Side-chain changes in a nanobody modelled against prefoldin subunit beta

The target is prefoldin subunit beta from a Candidatus Aenigmatarchaeota archaeon.

Target sequence: MTDDVQQLIAQAQSYQQQFQSIITQRETLKLQQLEIKKALEELEKTNEDTVYKISGPILIKTSKSDVKKELTEKSELISARLRTLEKSERLVKEKIEELRRKLEGGSEAGG

Starting nanobody, numbered sequentially along the chain: QVQLVESGGGLVQPGRSLRLSCAASGYPVSRRAMAWYRQAPGKQRELVASILPSGRTLYADSVKGRFTISRDNGKNTVYLQMNSLKPEDTAVYYCNVLLEDYWGQGTQVTVSS

Folding the sequences together gives this model.
Amino acid sequence: MTDDVQQLIAQAQSYQQQFQSIITQRETLKLQQLEIKKALEELEKTNEDTVYKISGPILIKTSKSDVKKELTEKSELISARLRTLEKSERLVKEKIEELRRKLEGGSEAGG
Amino acid sequence: QVQLVESGGGLVQPGRSLRLSCAASGYPVSRRAMAWYRQAPGKQRELVASILPSGRTLYADSVKGRFTISRDNGKNTVYLQMNSLKPEDTAVYYCNVLLEDYWGQGTQVTVSS
């Protein structure tokens, strides 16, 4: 019985760590998506066919249309990853709640 | 809405004792799994002790035999008695319902000579 409660607490703490990791990843991806949205907005303002993209420490000359395609594809990948993280977040929260209910109810029984 | 206020922290010498209090309003502490957590500078917050509705208690290995969690249902208050304090116990201590993710200000405990 003592081992079962300790196992439940350890399991719940592991899910809490997963929850924090999910939140951090989500916030990072949201910032990346915002940066992409702003870049796409700036691309719509220019009439130039050629732009420069930052690649690490260098600037690479590239076509406006290629950059638009690249950024749009990256934004779509980020959106898919965000949806996966949202599902994981809900599942982890449900597990934490389930474990808390077991901890609050499982040790009160007199019979 | 449960509101929890921690108190009782301070600066103490190694080997001394402190008792922390957690006054609750909103729900009876006897119906919830209540817990003390602590967070030292640069470290992750960790569970220190918990008390279940049944009265059953659990402790982190680092504090077993030195710390005692208890509650007074009439005062709706949870306590953490900390004996034989070590410099490693220096942290901000937080009271919460076990596994909740909301945190108050906590109470600072500093163990130094």

Every structure and effect described here is a computed prediction, and none is measured.

The first round makes the change E100G in CDR3, and the design ranks about level with the start, which is retained. The binder's Glu100 forms a salt bridge with target Arg100 but also lies near the like-charged target Glu97. Glycine gives up both and makes a backbone hydrogen bond to target Gln16, so the gains and losses may cancel.

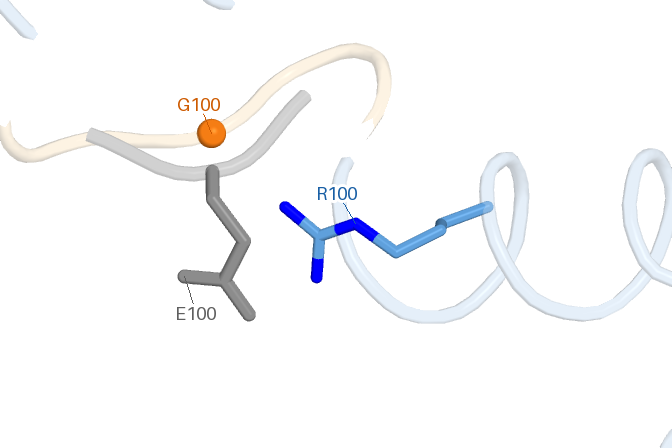
E100G beside target Arg100, with the old side chain gray, the new one orange and target residues blue. Here and below, any dashes link polar atoms that lie close in one sampled model; a bond that most other predictions lack is treated as absent in the text.

The second round combines S30R in CDR1 with V97R and L99F in CDR3. Predicted affinity increases, making this the best design so far. Like the leucine it replaces, Phe99 packs against target Ala12, Gln16 and Ile96, but it also reaches Ile9 and Gln13. Where valine only grazed the target, Arg97 forms a salt bridge with target Glu104, as the binder's Arg32 loses its own, and lies against the like-charged target Arg100. Arg30 makes no steady contact. The larger ring plausibly covers the nonpolar helical surface better, although no single change can be credited.

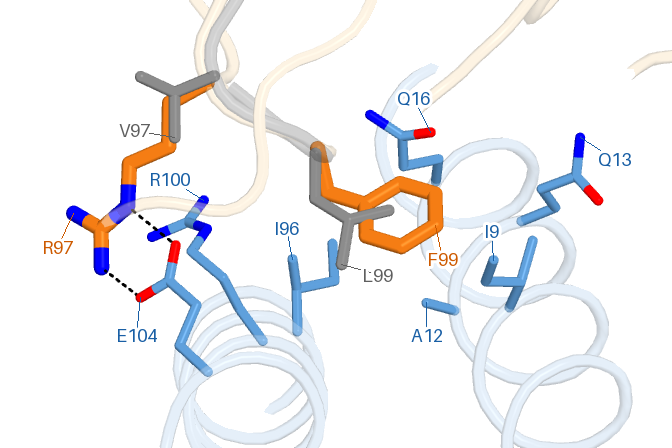
L99F and V97R with target Ile9, Ala12, Gln13, Gln16, Ile96, Arg100 and Glu104.

Next come S50F and L58I in CDR2, together with F99W. The ranking hardly moves, and they are set aside. Trp99 extends to target Leu99 and Leu103, and Phe50 packs on target Ile9. Ile58, however, largely loses the leucine's contact with target Val5, Gln6 and Ile9, which may offset the added packing.

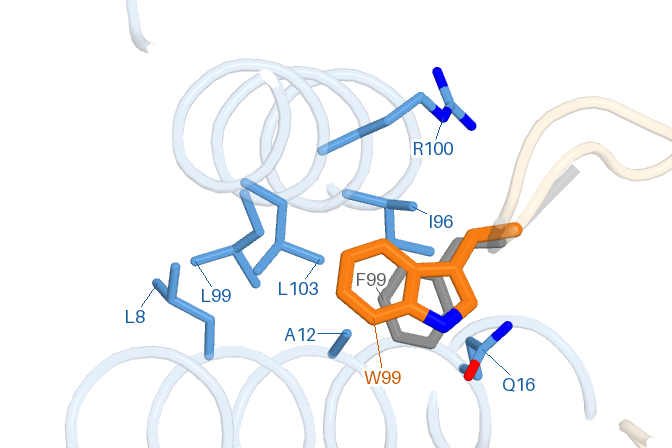
F99W among target Ala12, Gln16, Ile96, Leu99, Arg100 and Leu103.

With S54N in CDR2, predicted affinity is essentially unchanged, and serine stays. Neither side chain touches the target steadily.

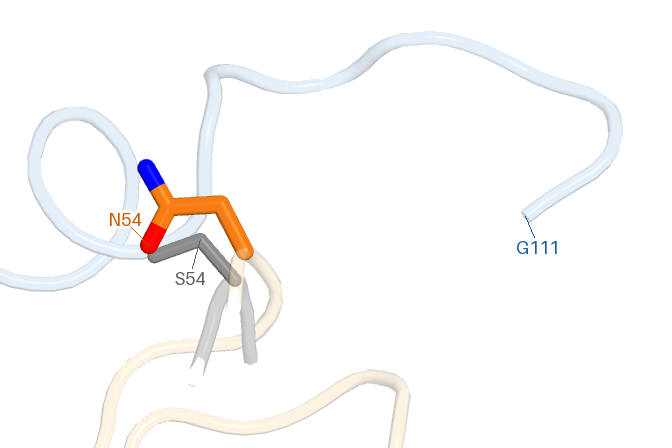
S54N near target Gly111.

The fifth round tries L98F in CDR3, which ranks lower and is dropped. Phenylalanine keeps the backbone hydrogen bond to target Arg100 and adds packing on target Ile9 and Leu103. These contacts do not explain the decline, and they show that touching more of the target need not help.

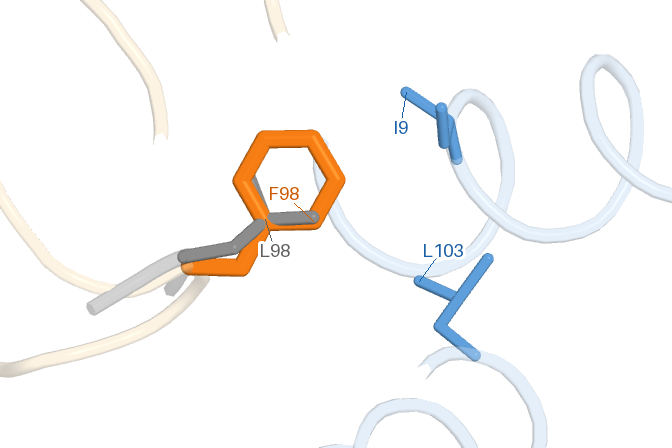
L98F with target Ile9 and Leu103.

R31K in CDR1 and P53H in CDR2 together come out behind in the prediction, so neither is kept. Lys31 loses the arginine's marginal contact with target Glu104, while His53 packs on that residue as proline does. The binder's Phe99 also trades target Ile96 for Leu103, so the cost may arise away from the changed positions.

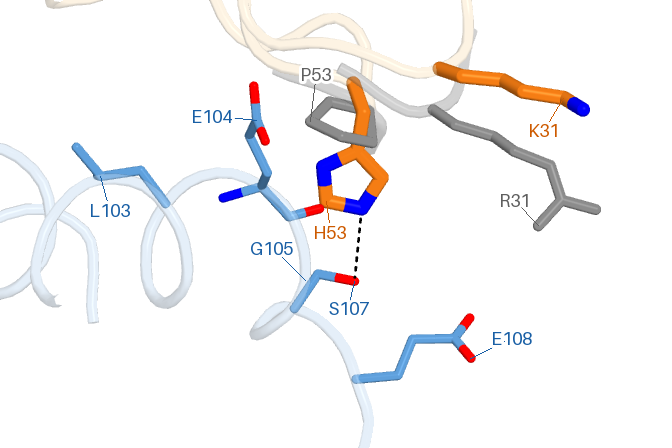
P53H and R31K near target Leu103, Glu104 and Glu108.

When L52I in CDR2 is paired with F99I, predicted affinity decreases and the pair is discarded. Ile52 packs more closely than leucine on target Val5 and Leu103, but Ile99 falls short of target Ile9 and Gln13, which the ring reaches. The binder's Asp101 also loses a salt bridge to target Lys93. The smaller side chain at 99 is a plausible cause, though it is not tested alone.

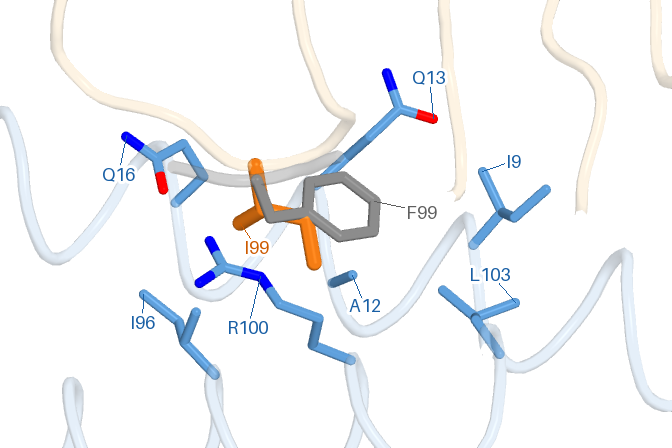
F99I with target Ile9, Ala12, Gln13, Gln16 and Ile96.

The eighth round, R32K in CDR1 with E100S, ties with the best design so far and does not replace it. Either basic residue at 32 only brushes target Glu104. Ser100 gives up the salt bridge to target Arg100, again suggesting that this ion pair brings little net benefit.

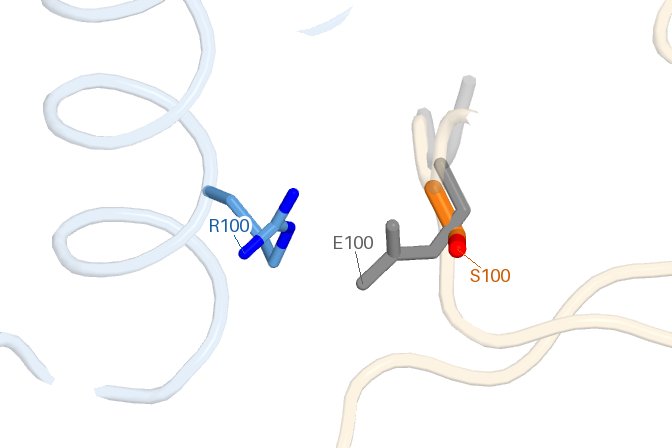
E100S beside target Arg100.

P53K in CDR2 and D101L in CDR3 follow. The design ranks higher, and both are carried forward. Asp101 packs on target Phe19 and pairs with target Lys93, whereas leucine lies against Gln16, Phe19, Lys93 and Ile96. A nonpolar side chain probably suits this patch, since even lysine offers a hydrocarbon stem to pack against. Lys53 has only a glancing contact with target Glu104 and Glu108, where proline packs on Glu104. In the binder's framework, Tyr37 and Gln44 gain hydrogen bonds to target Gln16 and Gln17, respectively. The contacts point toward Leu101, but the two changes are not separated.

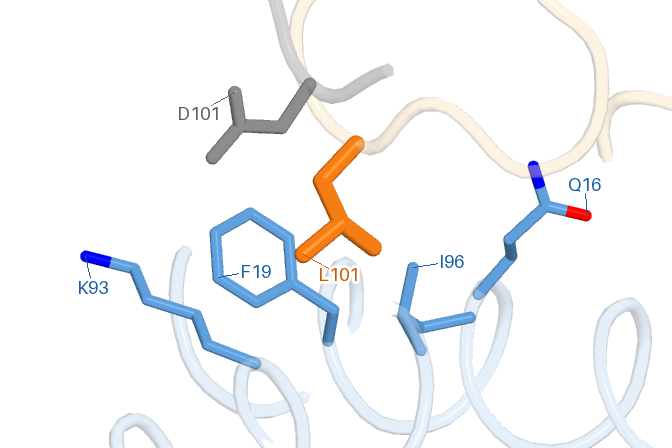
D101L with target Gln16, Phe19, Lys93 and Ile96.

R56K in CDR2 leaves the ranking much as it is and is not adopted. Lysine preserves the hydrogen bond to target Thr2 without the arginine's packing there. The binder's Arg97 loses its salt bridge to target Glu104, with no evident penalty.

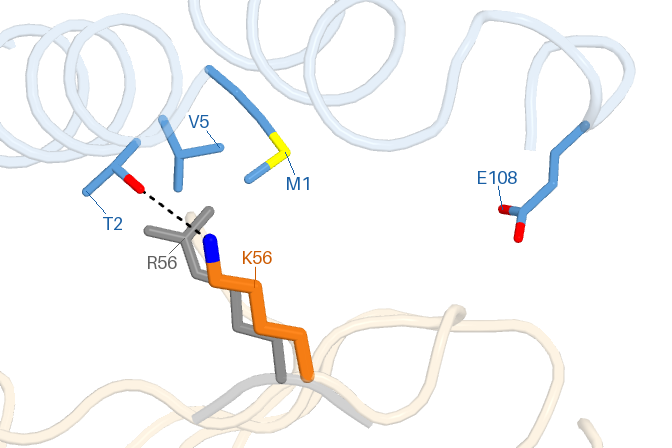
R56K near target Met1, Thr2 and Val5.

The eleventh round joins S50V to L98W. This design ranks worse and is left behind. Val50 loses the serine's faint contact with target Ile9. Trp98 packs on target Ile9 and Glu104 instead of Leu103, while the binder's Leu47 comes away from Ile9 and its Arg56 from target Thr2. Taken with L98F, the result suggests that an aromatic ring fits position 98 less well than leucine.

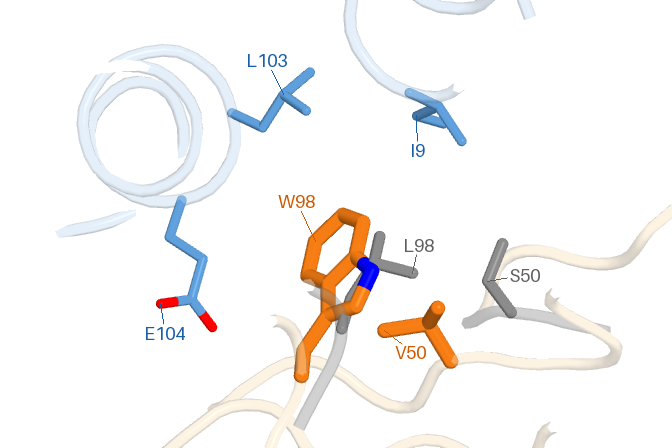
L98W and S50V with target Ile9, Leu103 and Glu104.

On its own, E100A comes out ahead in the prediction and joins the best design so far. Alanine keeps the backbone hydrogen bond to target Gln16 and gives up the salt bridge to target Arg100. Elsewhere, the binder's Arg97 switches from target Glu104 to Glu97, Phe99 regains target Ile96 and Leu58 regains target Val5, while Arg56 leaves target Thr2. Removing the charge may not be the whole explanation, because glycine and serine make no difference in earlier designs. Alanine itself, or its setting beside Leu101, may let the loop settle better.

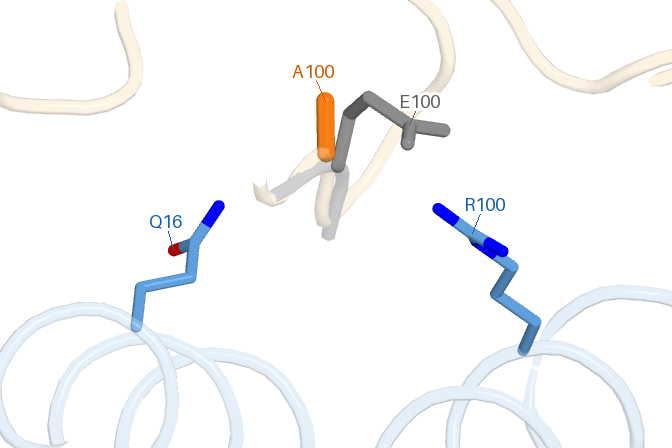
E100A with target Gln16 and Arg100.

Y59V in CDR2 has no appreciable effect on predicted affinity, and tyrosine remains. Neither residue contacts the target steadily. The binder's Lys53 gains a backbone hydrogen bond to target Glu104 as its Tyr37 loses the bond to target Gln16.

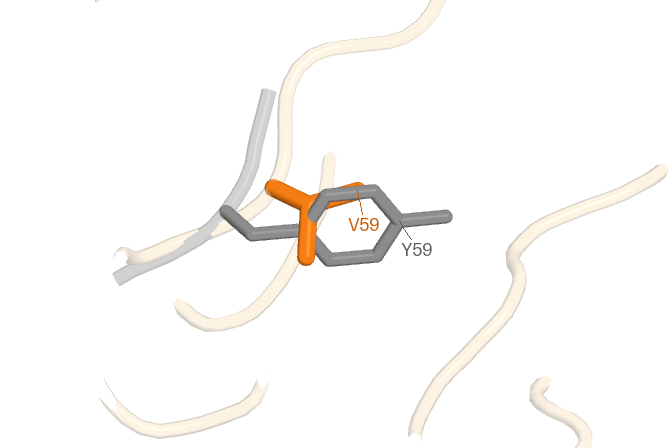
Y59V, with no target residue close enough to draw.

The fourteenth round introduces F99Y and L101M. Predicted affinity decreases sharply, and both are rejected. The model no longer places the nanobody reliably, so there are no new contacts to interpret. Phe99 and Leu101 both pack on target Ile96, and Phe99 also covers target Ile9, Ala12, Leu99 and Leu103. Adding a hydroxyl to one and making the other more flexible may unsettle this largely nonpolar core.

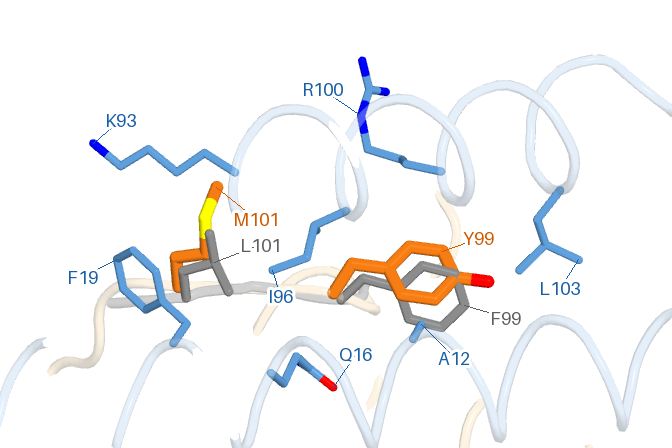
F99Y and L101M with target Ala12, Gln16, Phe19, Lys93, Ile96 and Leu103.

R97N, F99Y and Y102F, all in CDR3, give a design that ranks lower and is not taken further. The nanobody shifts on the target. Tyr99 leaves target Ile9, Ala12 and Leu99 and hydrogen bonds to target Glu104, as might be expected of a hydroxyl seeking a polar partner. Asn97 lacks the salt bridge to target Glu97, and Phe102 keeps target Phe19 but loses the tyrosine's hydrogen bond and packing with target Lys93. Any of these losses could contribute.

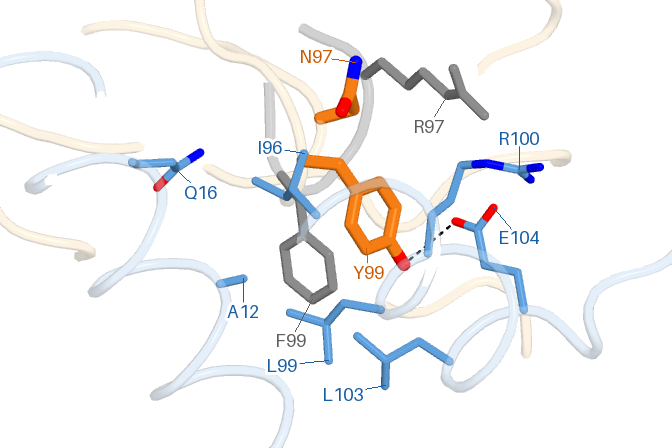
F99Y and R97N with target Ala12, Gln16, Ile96, Leu99, Arg100 and Glu104.

With A33S in CDR1 and R97N, the design comes out behind in the prediction, and the best design so far stands. Ser33 adds hydrogen bonds to the alanine's packing on target Glu104, but Asn97 has no steady contact. The nanobody again moves, and its Leu47, Leu52 and Leu58 part from target Ile9, Leu103 and Val5, respectively. Both shifted designs lack Arg97, which suggests that it helps hold the orientation.

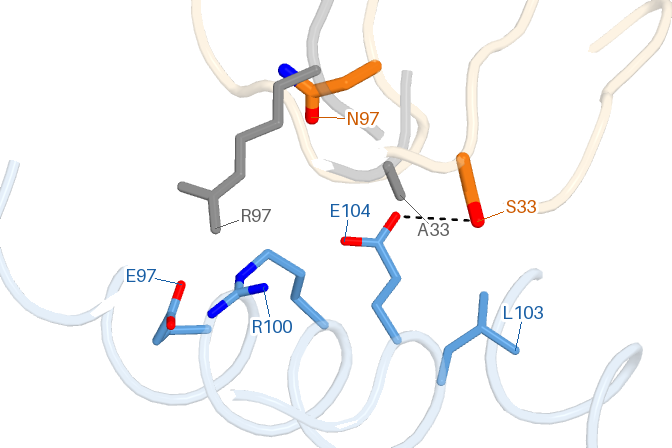
A33S and R97N with target Glu97, Arg100, Leu103 and Glu104.

The seventeenth round pairs R97E with L101Y, and the design ranks far worse, so it is abandoned. The binder's Glu97 cannot pair with target Glu97, and it scarcely touches target Arg100 despite their opposite charges. Tyr101 keeps target Phe19, Lys93 and Ile96 and hydrogen bonds to target Glu97, but loses Gln16, while the binder's Phe99 comes off Ile96. The reversed charge and the bulkier ring may both be responsible.

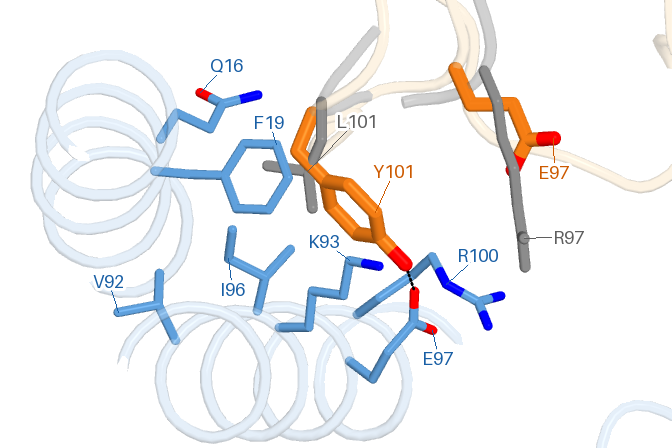
L101Y and R97E with target Gln16, Phe19, Lys93, Ile96, Glu97 and Arg100.

The best design overall is that of the twelfth round, carrying S30R, P53K, V97R, L99F, E100A and D101L. It ranks far better than the start, and its predicted interface is moderately confident.

Final sequence: QVQLVESGGGLVQPGRSLRLSCAASGYPVRRRAMAWYRQAPGKQRELVASILKSGRTLYADSVKGRFTISRDNGKNTVYLQMNSLKPEDTAVYYCNRLFALYWGQGTQVTVSS

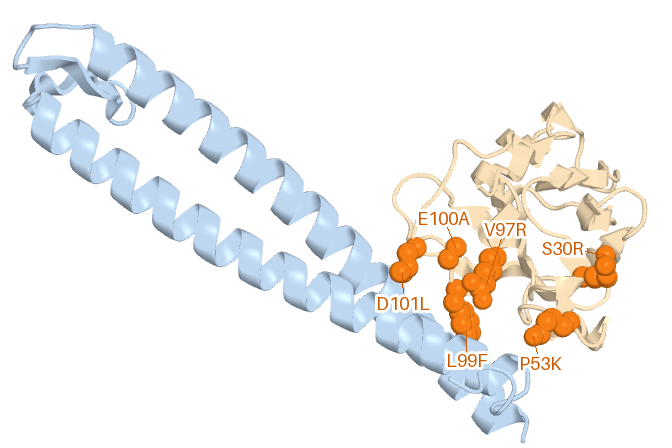
The final complex, with the target pale blue, the binder pale orange and the changed side chains as orange spheres.

Against this target, the predictions favor a CDR3 that lays nonpolar side chains across the helices. Phe99 covers target Ile9, Ala12, Ile96, Leu99 and Leu103, Leu101 meets target Phe19, Lys93 and Ile96, and Leu98 rests on target Leu103. Around this core, they favor a small alanine at binder position 100, an arginine at 97 that reaches target Glu97, and a tyrosine at 102 that hydrogen bonds to target Lys93. The binder's Leu47, Leu52 and Leu58 extend the packing, its Tyr37 and Gln44 bond to target glutamines, and its Lys53 pairs with target Glu104 in the final model.

The predictions disfavor aromatic rings at binder position 98. They also go against designs with isoleucine or tyrosine at 99, asparagine or glutamate at 97, and methionine or tyrosine at 101, although these appear only in combinations. Salt bridges from binder positions 100 and 101 appear dispensable, and the changes tried at 54 and 59, away from the contact surface, bring no predicted gain.